The target is a hydroxymyristoyl-ACP dehydratase from Nocardia.

Target sequence: MTTFHTAPPSAATMGAPAFDRVVAIEPGVSAVAHLNVTGTLPLFATHFPRYPVLPGVLLIESALALARLAAGEPGLRLRHATRLRFRRFVVPGDQVELTVTALTDEDGHAASNRWRFEALVAGEPAASIASLTMA

The starting design, a 71-residue minibinder: MFREVRIRLDDGSRFRIRLRDRETLEVEIDSATGRYVAVWPADPDGQAVSIYRLGNPTRPLESVDVAEFLA

Folding the sequences together gives this model.
């Protein structure tokens, strides 16, 4: 089991990073990262000026980026997402804990291209994906 | 009562969207290009589910009224 403390990945969209800090990584198995949502992100000037919220699409980008890192395959792209659920807004000042976990098939073998994703704010679910398939 | 809303985009991507338990938006995405996602709620009122192009999270390509799910 390997703990990973590398620099955060580059911003994927709208000047926002996919995550700020990798907290833990077990290659091929799981990864945990933190994303700190700052009020100074340019996207909040347009989404929404009077009620800033982090677009849900950025959480999906975070999930993909973290899963690519955990898989060791930076070229993987979204193919299918099952039971993507949004439960609460993510707003400036939130710290999001992002977790991806490799899924296993019926035989207990890791499915290298399928991942579970959860995003938590203060321990409460904000978003999740039951099965994120990349190729 | 709830309904499944299905959306197909010009690039062949498909979305199946359900409002589950009156509170949880559940989305299934089959992405042809890896570029489109559904986001709900799209605004603070939670009145619509919107689909955004990657790279433009504030201008939806398609919006579906939440009432479409409650028929």

The site on the target includes a largely extended stretch from Arg77 to Phe86, a helix bearing Val57, Ile60 and Glu61, and neighbouring loops with His47, Phe48 and Phe89. Every structure and binding effect described here is computed, not measured.

All substitutions are in the binder. Each variant is made from and compared with the best design so far, called the parent. The first parent is the starting design, which cannot be placed reliably on the target.

## Variant 1

Q: What follows from two loop substitutions, Thr33 to Trp and Pro44 to Ala?

A: The variant ranks worse and is dropped. One loop gains a bulky ring and another loses a rigid proline, but neither design has a dependable pose, so contacts cannot explain the result.

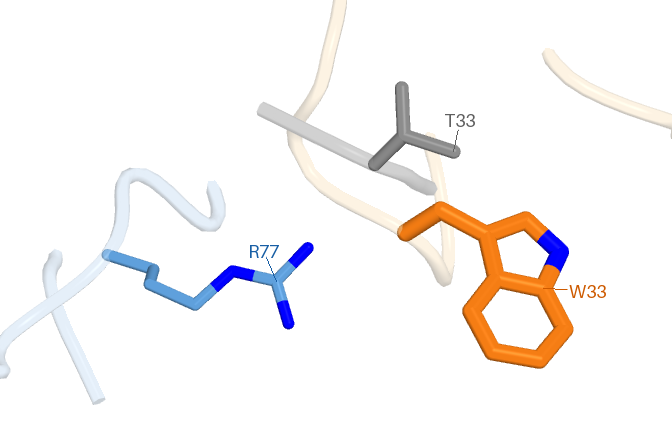
Thr33 to Trp near target Arg77, with the old side chain gray, the new one orange and target residues blue. Dashes in these pictures mark polar contacts in a single prediction; a bond that most other predictions lack is treated as absent in the text.

## Variant 2

Q: How does the design fare with Leu25 to Val in strand 3 and Leu54 to Tyr in a loop?

A: Computed binding goes down, and both leucines stay. Valine is shorter and tyrosine larger and more polar, but with placement still uncertain, neither can be tied to a contact.

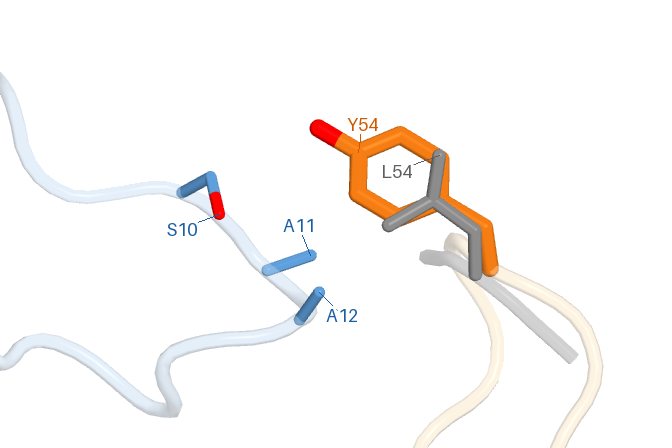
Leu54 to Tyr near target Ser10, Ala11 and Ala12, with the parent laid onto the variant's pose.

## Variant 3

Q: What about Glu26 to Gln in strand 3, with Gly34 to Leu in a loop?

A: The pair is predicted to be harmful and is not kept. It removes a charge and a flexible glycine, and again there is no trustworthy interface to interpret.

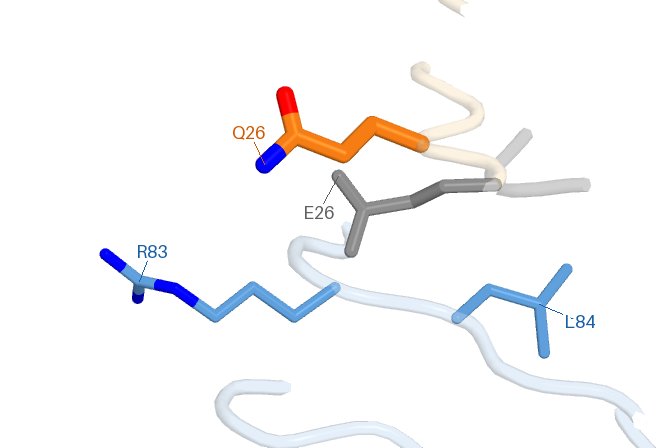
Glu26 to Gln near target Arg83 and Leu84, with the parent laid onto the variant's pose.

## Variant 4

Q: What is the effect of Ala42 to Asp in a loop and Asp65 to Pro in strand 6?

A: This variant outperforms the start in silico and becomes the parent. The binder now adopts a well-defined pose, its Asp42 resting against target His47 and hydrogen bonding to the backbone of target Gly56. Binder Pro65 makes no lasting contact. The carboxylate plausibly supplies an anchor that alanine cannot, although the proline could contribute indirectly.

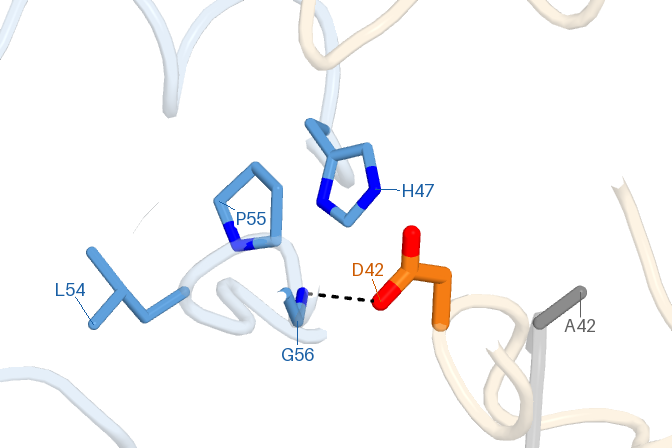
Ala42 to Asp, with target His47, Leu54, Pro55 and Gly56.

## Variant 5

Q: Strand 3 receives Glu23 to Val, Glu26 to Trp and Ile29 to Gln. What happens?

A: Computed binding goes down sharply, so the parent stands. In the parent, Glu23 grazes target Phe86, Glu26 forms a salt bridge with target Arg85, and Ile29 lies against target Ala81, pairing with its backbone. The variant has no reliable pose. Losing the charge pair or making the strand's hydrophobic contact polar could each be responsible.

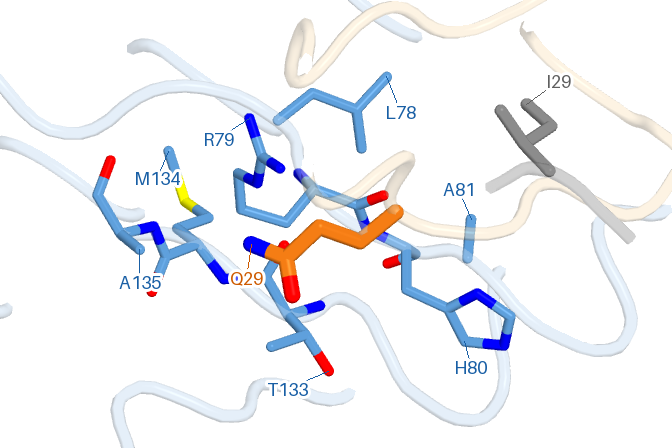
Ile29 to Gln near target Leu78, Arg79, His80 and Ala81, with the variant laid onto the parent's pose.

## Variant 6

Q: How do the loop substitutions Arg35 to Glu, Asp43 to Phe and Gly55 to Asp turn out?

A: The variant ranks far worse and is discarded, its placement now uncertain. The parent's Arg35 sits near the like-charged target Arg77, its Asp43 touches target Phe48, and its Gly55 backbone hydrogen bonds to target Glu61. An aspartate beside that glutamate may be repelled, though the three effects cannot be separated.

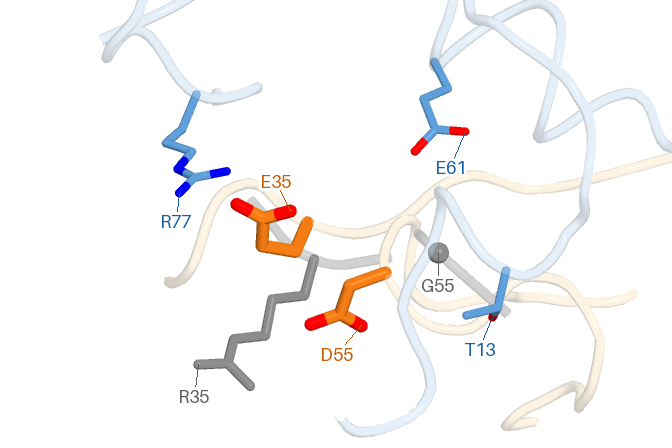
Arg35 to Glu and Gly55 to Asp, with target Thr13, Glu61 and Arg77.

## Variant 7

Q: What comes of Arg20 to Glu in strand 2, Arg35 to Glu in a loop and Val37 to Ile in strand 4?

A: Computed binding goes up, and all three are carried forward. Binder Arg20 and Arg35 sit close to target Arg85 and Arg77, respectively, so replacing them probably relieves repulsion. The new Glu20 has no stable contact, but Glu35 forms a salt bridge with target Arg68, lies against target Arg77 and hydrogen bonds to the backbone of target Leu78. Binder Ile37 keeps valine's contacts with target Val57 and Ile60 and also reaches target Leu78 and Leu84.

Strand 3 adjusts too: binder Glu23 gains a salt bridge to target Arg87, while binder Glu26 loses its bridge to target Arg85. Since variant 6 also carries Glu35, its decline more likely comes from the other substitutions there.

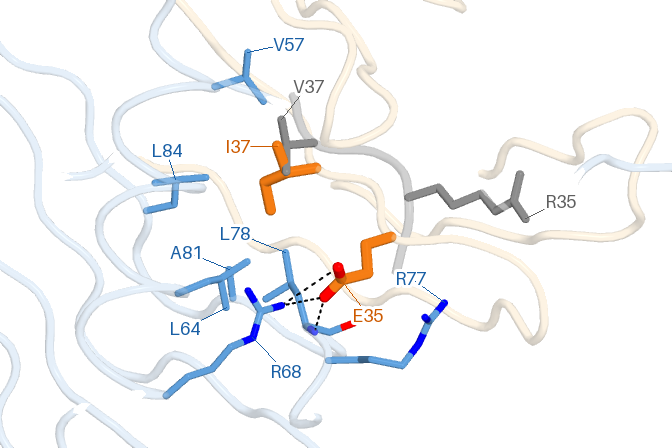
Val37 to Ile and Arg35 to Glu, with target Val57, Arg68, Arg77, Leu78 and Leu84.

## Variant 8

Q: Phe15 to Leu in strand 2 joins Ala32 to Arg and Gly34 to Val in a loop. What is the result?

A: The variant ranks far better and takes over as parent. Binder position 15 has no persistent target contact before or after. Binder Arg32 skims target Arg77, as alanine does, and also target Arg79. Binder Val34 only brushes target Arg77, whose hydrogen bond passes from the binder's Gly34 backbone to its Thr33 backbone. Binder Glu26 trades a hydrogen bond to the backbone of target Arg83 for one to target His80.

These modest shifts do not readily explain so large a gain. A change in the binder's loop shape or internal packing may contribute.

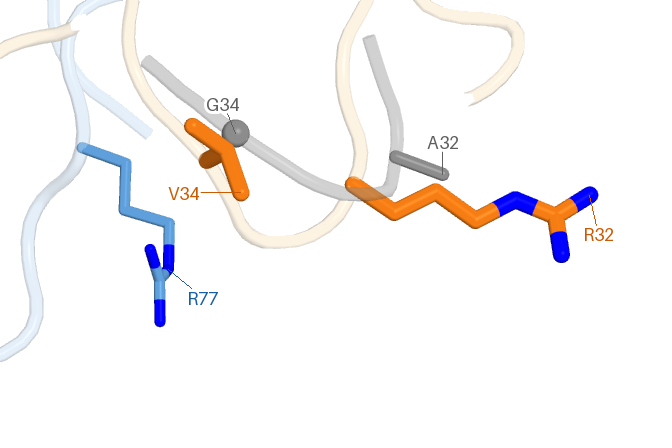
Ala32 to Arg and Gly34 to Val, with target Arg77.

## Variant 9

Q: What do Glu26 to Ser and Glu28 to Ser do in strand 3?

A: Together they are predicted to be harmful, and the glutamates remain. Binder Glu26 hydrogen bonds to target His80 and contacts target Thr82, whereas Ser26 bonds to the backbone of target Arg83. Binder Ser28 turns a glancing contact with target His80 into a hydrogen bond. That apparently fails to offset the losses, which include binder Ile37 against target Leu84 and binder Pro41 against target Phe89.

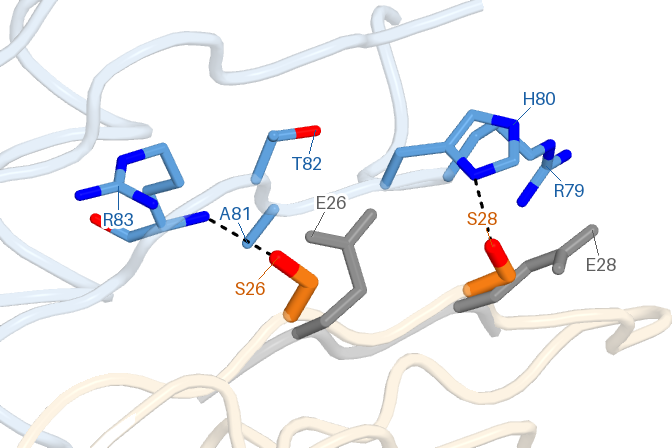
Glu26 to Ser and Glu28 to Ser, with target Arg79 through Arg83.

## Variant 10

Q: How does Val39 to Leu in strand 4 fare alongside Thr58 to Glu in a loop?

A: The variant underperforms in silico and is set aside. Binder Leu39 retains valine's contacts with target Gly56, Val57 and Phe86 and adds target Ile60, but binder Ile37 loses target Val57. Binder Thr58 rests on target Leu43, while Glu58 merely grazes target Thr46. A charge may suit that nonpolar spot poorly, or the larger leucine may disturb its neighbours.

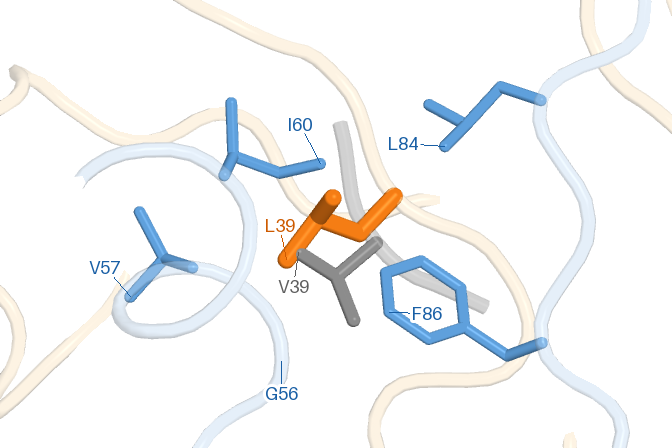
Val39 to Leu, with target Gly56, Val57, Ile60, Leu84 and Phe86.

## Variant 11

Q: What if the strand substitutions Glu26 to Ser and Val39 to Leu are combined with Pro57 to Ser in a loop?

A: The set is predicted to be harmless, ranking about the same, and the parent is retained. Binder Ser26 again exchanges target His80 for the backbone of target Arg83, and binder Ser57 gives up proline's contact with target Leu58. Meanwhile binder Leu39 adds target Ile60 and Leu84, and binder Asp42 settles against target His47 and Phe48. Gains and losses seem to cancel.

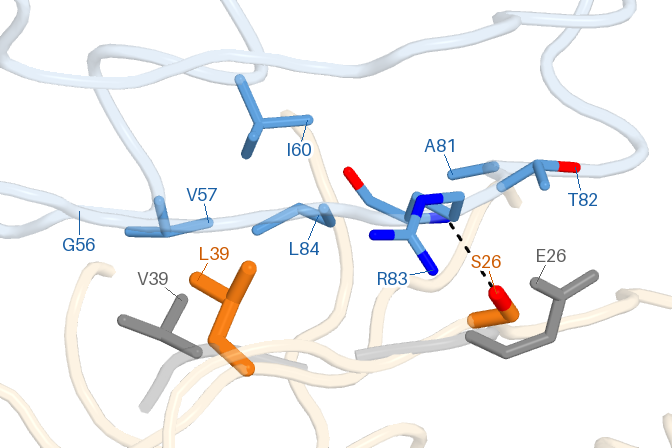
Val39 to Leu and Glu26 to Ser, with target Gly56, Val57, Ile60 and Ala81 through Leu84.

## Variant 12

Q: What follows from Asp10 to Asn in a loop, plus Glu23 to Leu and Glu28 to Pro in strand 3?

A: Computed binding goes down steeply, and none is kept. The parent's Asp10 has no steady partner and its Glu28 touches the target only lightly, but its Glu23 forms salt bridges with target Arg85 and Arg87. Leucine cannot replace those, and proline tends to distort strands. Either could explain why the variant lacks a clear pose.

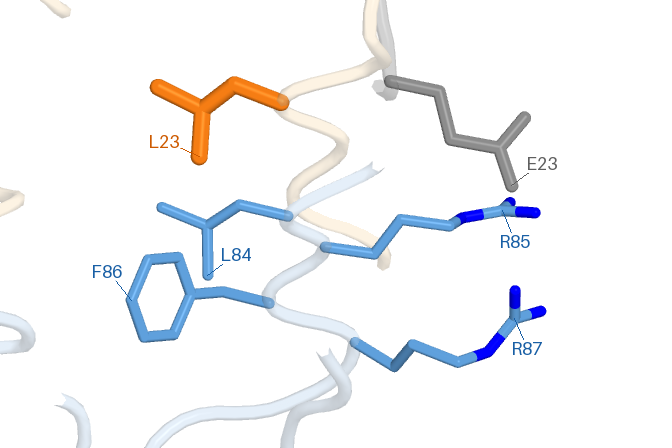
Glu23 to Leu, with target Leu84, Arg85, Phe86 and Arg87.

## Variant 13

Q: How does the design respond to Glu35 to Lys and Arg59 to Asn in loops, with Tyr36 to Trp in strand 4?

A: It ranks far worse and cannot be docked with confidence, so the parent holds. Binder Tyr36 only skims target Leu78, and binder Arg59 has no regular contact. Glu35, however, pairs with target Arg68 beside target Arg77. A lysine there would put positive charge among arginines, a likely cost, though tryptophan's bulk may also matter.

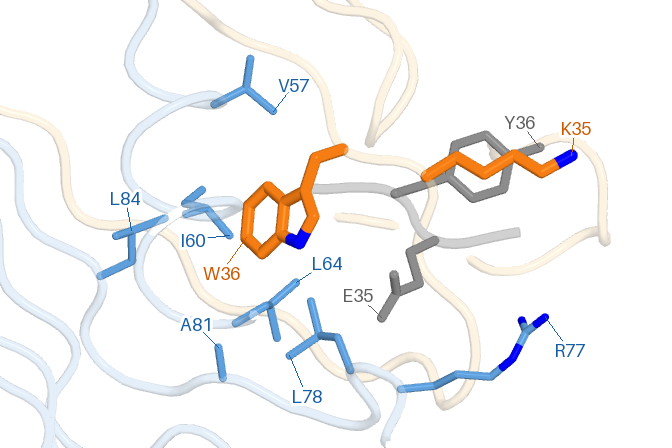
Glu35 to Lys and Tyr36 to Trp, with target Ile60, Leu64, Arg77 and Leu78.

## Variant 14

Q: Strand 4 takes Ile37 to Asn, Ala38 to Glu and Val39 to Leu. What happens?

A: The combination is predicted to be very harmful and is dropped. The parent's Ile37 and Val39 cover target Val57, Ile60, Leu78, Leu84 and Phe86, with its Ala38 at the fringe. The variant loses any dependable pose. Burying polar groups against this hydrophobic patch is the probable cost, since Leu39 is tolerated in variant 11.

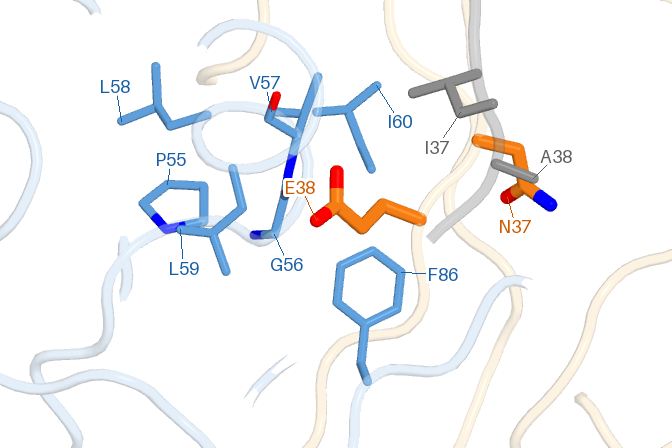
Ile37 to Asn and Ala38 to Glu near target Val57, Ile60 and Phe86, with the variant laid onto the parent's pose.

## Variant 15

Q: What do Glu26 to Ser in strand 3 and Pro57 to Ser in a loop do as a pair?

A: The variant underperforms the parent in silico and is not adopted. Binder Ser26 bonds to the backbone of target Arg83 in place of target His80, and binder Ser57 leaves target Leu58. Binder Ile37 also loses target Val57 and Leu84. Variant 11 differs only by having Leu39, so leucine appears to compensate in this background, perhaps through its longer reach, although it does not rescue variant 10.

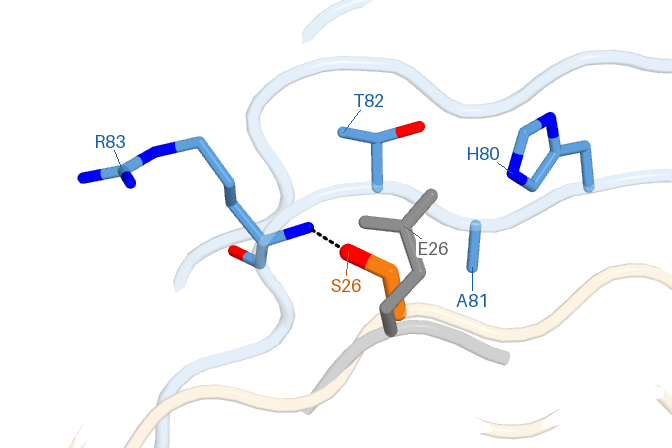
Glu26 to Ser, with target His80, Ala81, Thr82 and Arg83.

## Variant 16

Q: What is the effect of Glu35 to Arg, Asp42 to Ala and Asn56 to Asp, all in loops?

A: Computed binding goes down a long way, leaving the parent in place. The first two remove the carboxylates that engage target Arg68 and His47, and the third puts an acid where asparagine brushes target Glu61. Any of these could account for the variant's ill-defined pose.

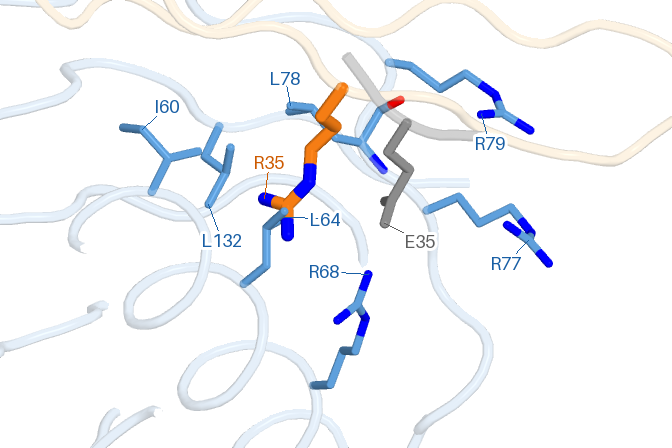
Glu35 to Arg near target Arg68, Arg77, Leu78 and Arg79, with the variant laid onto the parent's pose.

## Variant 17

Q: How do Glu23 to Asp in strand 3, Ile37 to Val in strand 4 and Asp42 to Val in a loop fare?

A: The variant ranks far worse and is discarded, with no reliable placement. The shorter Asp23 may not reach target Arg85 and Arg87, Val37 probably covers less of the hydrophobic patch, and the Val42 side chain cannot hydrogen bond to target His47. Their individual shares are unknown.

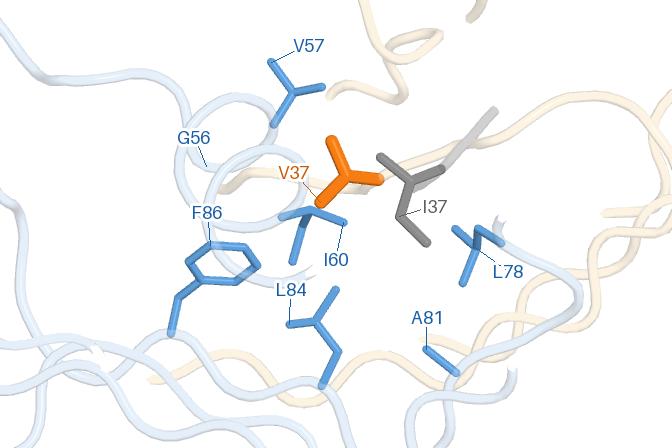
Ile37 to Val, with target Val57, Ile60, Leu78 and Leu84.

## Variant 18

Q: What results from Thr24 to Asp, Leu25 to Met and Glu26 to Ser in strand 3?

A: The variant underperforms badly in silico, and the parent stays. Binder Thr24 lies against target Arg83 and hydrogen bonds to target Arg85, binder Leu25 pairs with the backbone of target Arg83 and Leu84, and binder Glu26 engages target His80. No convincing pose survives. Ser26 appears in milder outcomes, which points toward the other two substitutions; aspartate in particular favors strands much less than threonine does.

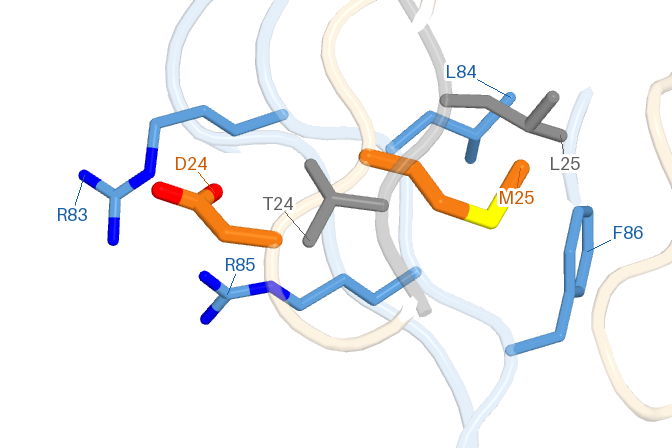
Leu25 to Met and Thr24 to Asp near target Arg83 through Phe86, with the variant laid onto the parent's pose.

## What the predictions favor

The best design is variant 8, which ranks far better than the start and has a confidently predicted interface. It carries Phe15 to Leu, Arg20 to Glu, Ala32 to Arg, Gly34 to Val, Arg35 to Glu, Val37 to Ile, Ala42 to Asp and Asp65 to Pro.

Final sequence: MFREVRIRLDDGSRLRIRLEDRETLEVEIDSRTVEYIAVWPDDPDGQAVSIYRLGNPTRPLESVPVAEFLA

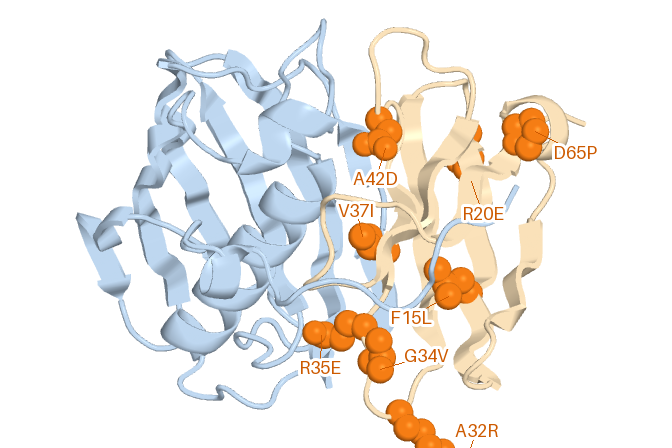
The final complex, with the target pale blue, the binder pale orange and side chains that differ from the start as orange spheres.

The predictions favor a binder that pairs with the target's strand, here through the backbones of binder Leu25, Val27 and Ile29 along target Arg79 to Leu84. Beside that pairing they favor aliphatic side chains, isoleucine at binder position 37 and valine or, in some backgrounds, leucine at 39, over target Val57, Ile60, Leu78, Leu84 and Phe86.

Around this core, acidic and hydrogen-bonding groups are preferred: binder Glu23 and Thr24 toward target Arg85, with Glu23 also reaching target Arg87; binder Glu26 toward target His80; binder Glu35 toward target Arg68; and binder Asp42 toward target His47. The binder's loops complete the interface, with its Pro41, Asp43 and Pro44 against the target's aromatic rings and its Pro57 and Thr58 against target leucines.

Because the substitutions come in groups, single-position preferences remain inferences. With that caution, the predictions disfavor positive charge at binder position 35, polar residues over the hydrophobic patch, acids beside target Glu61, removal or shortening of the anchoring acidic side chains, and residues that disrupt strand 3.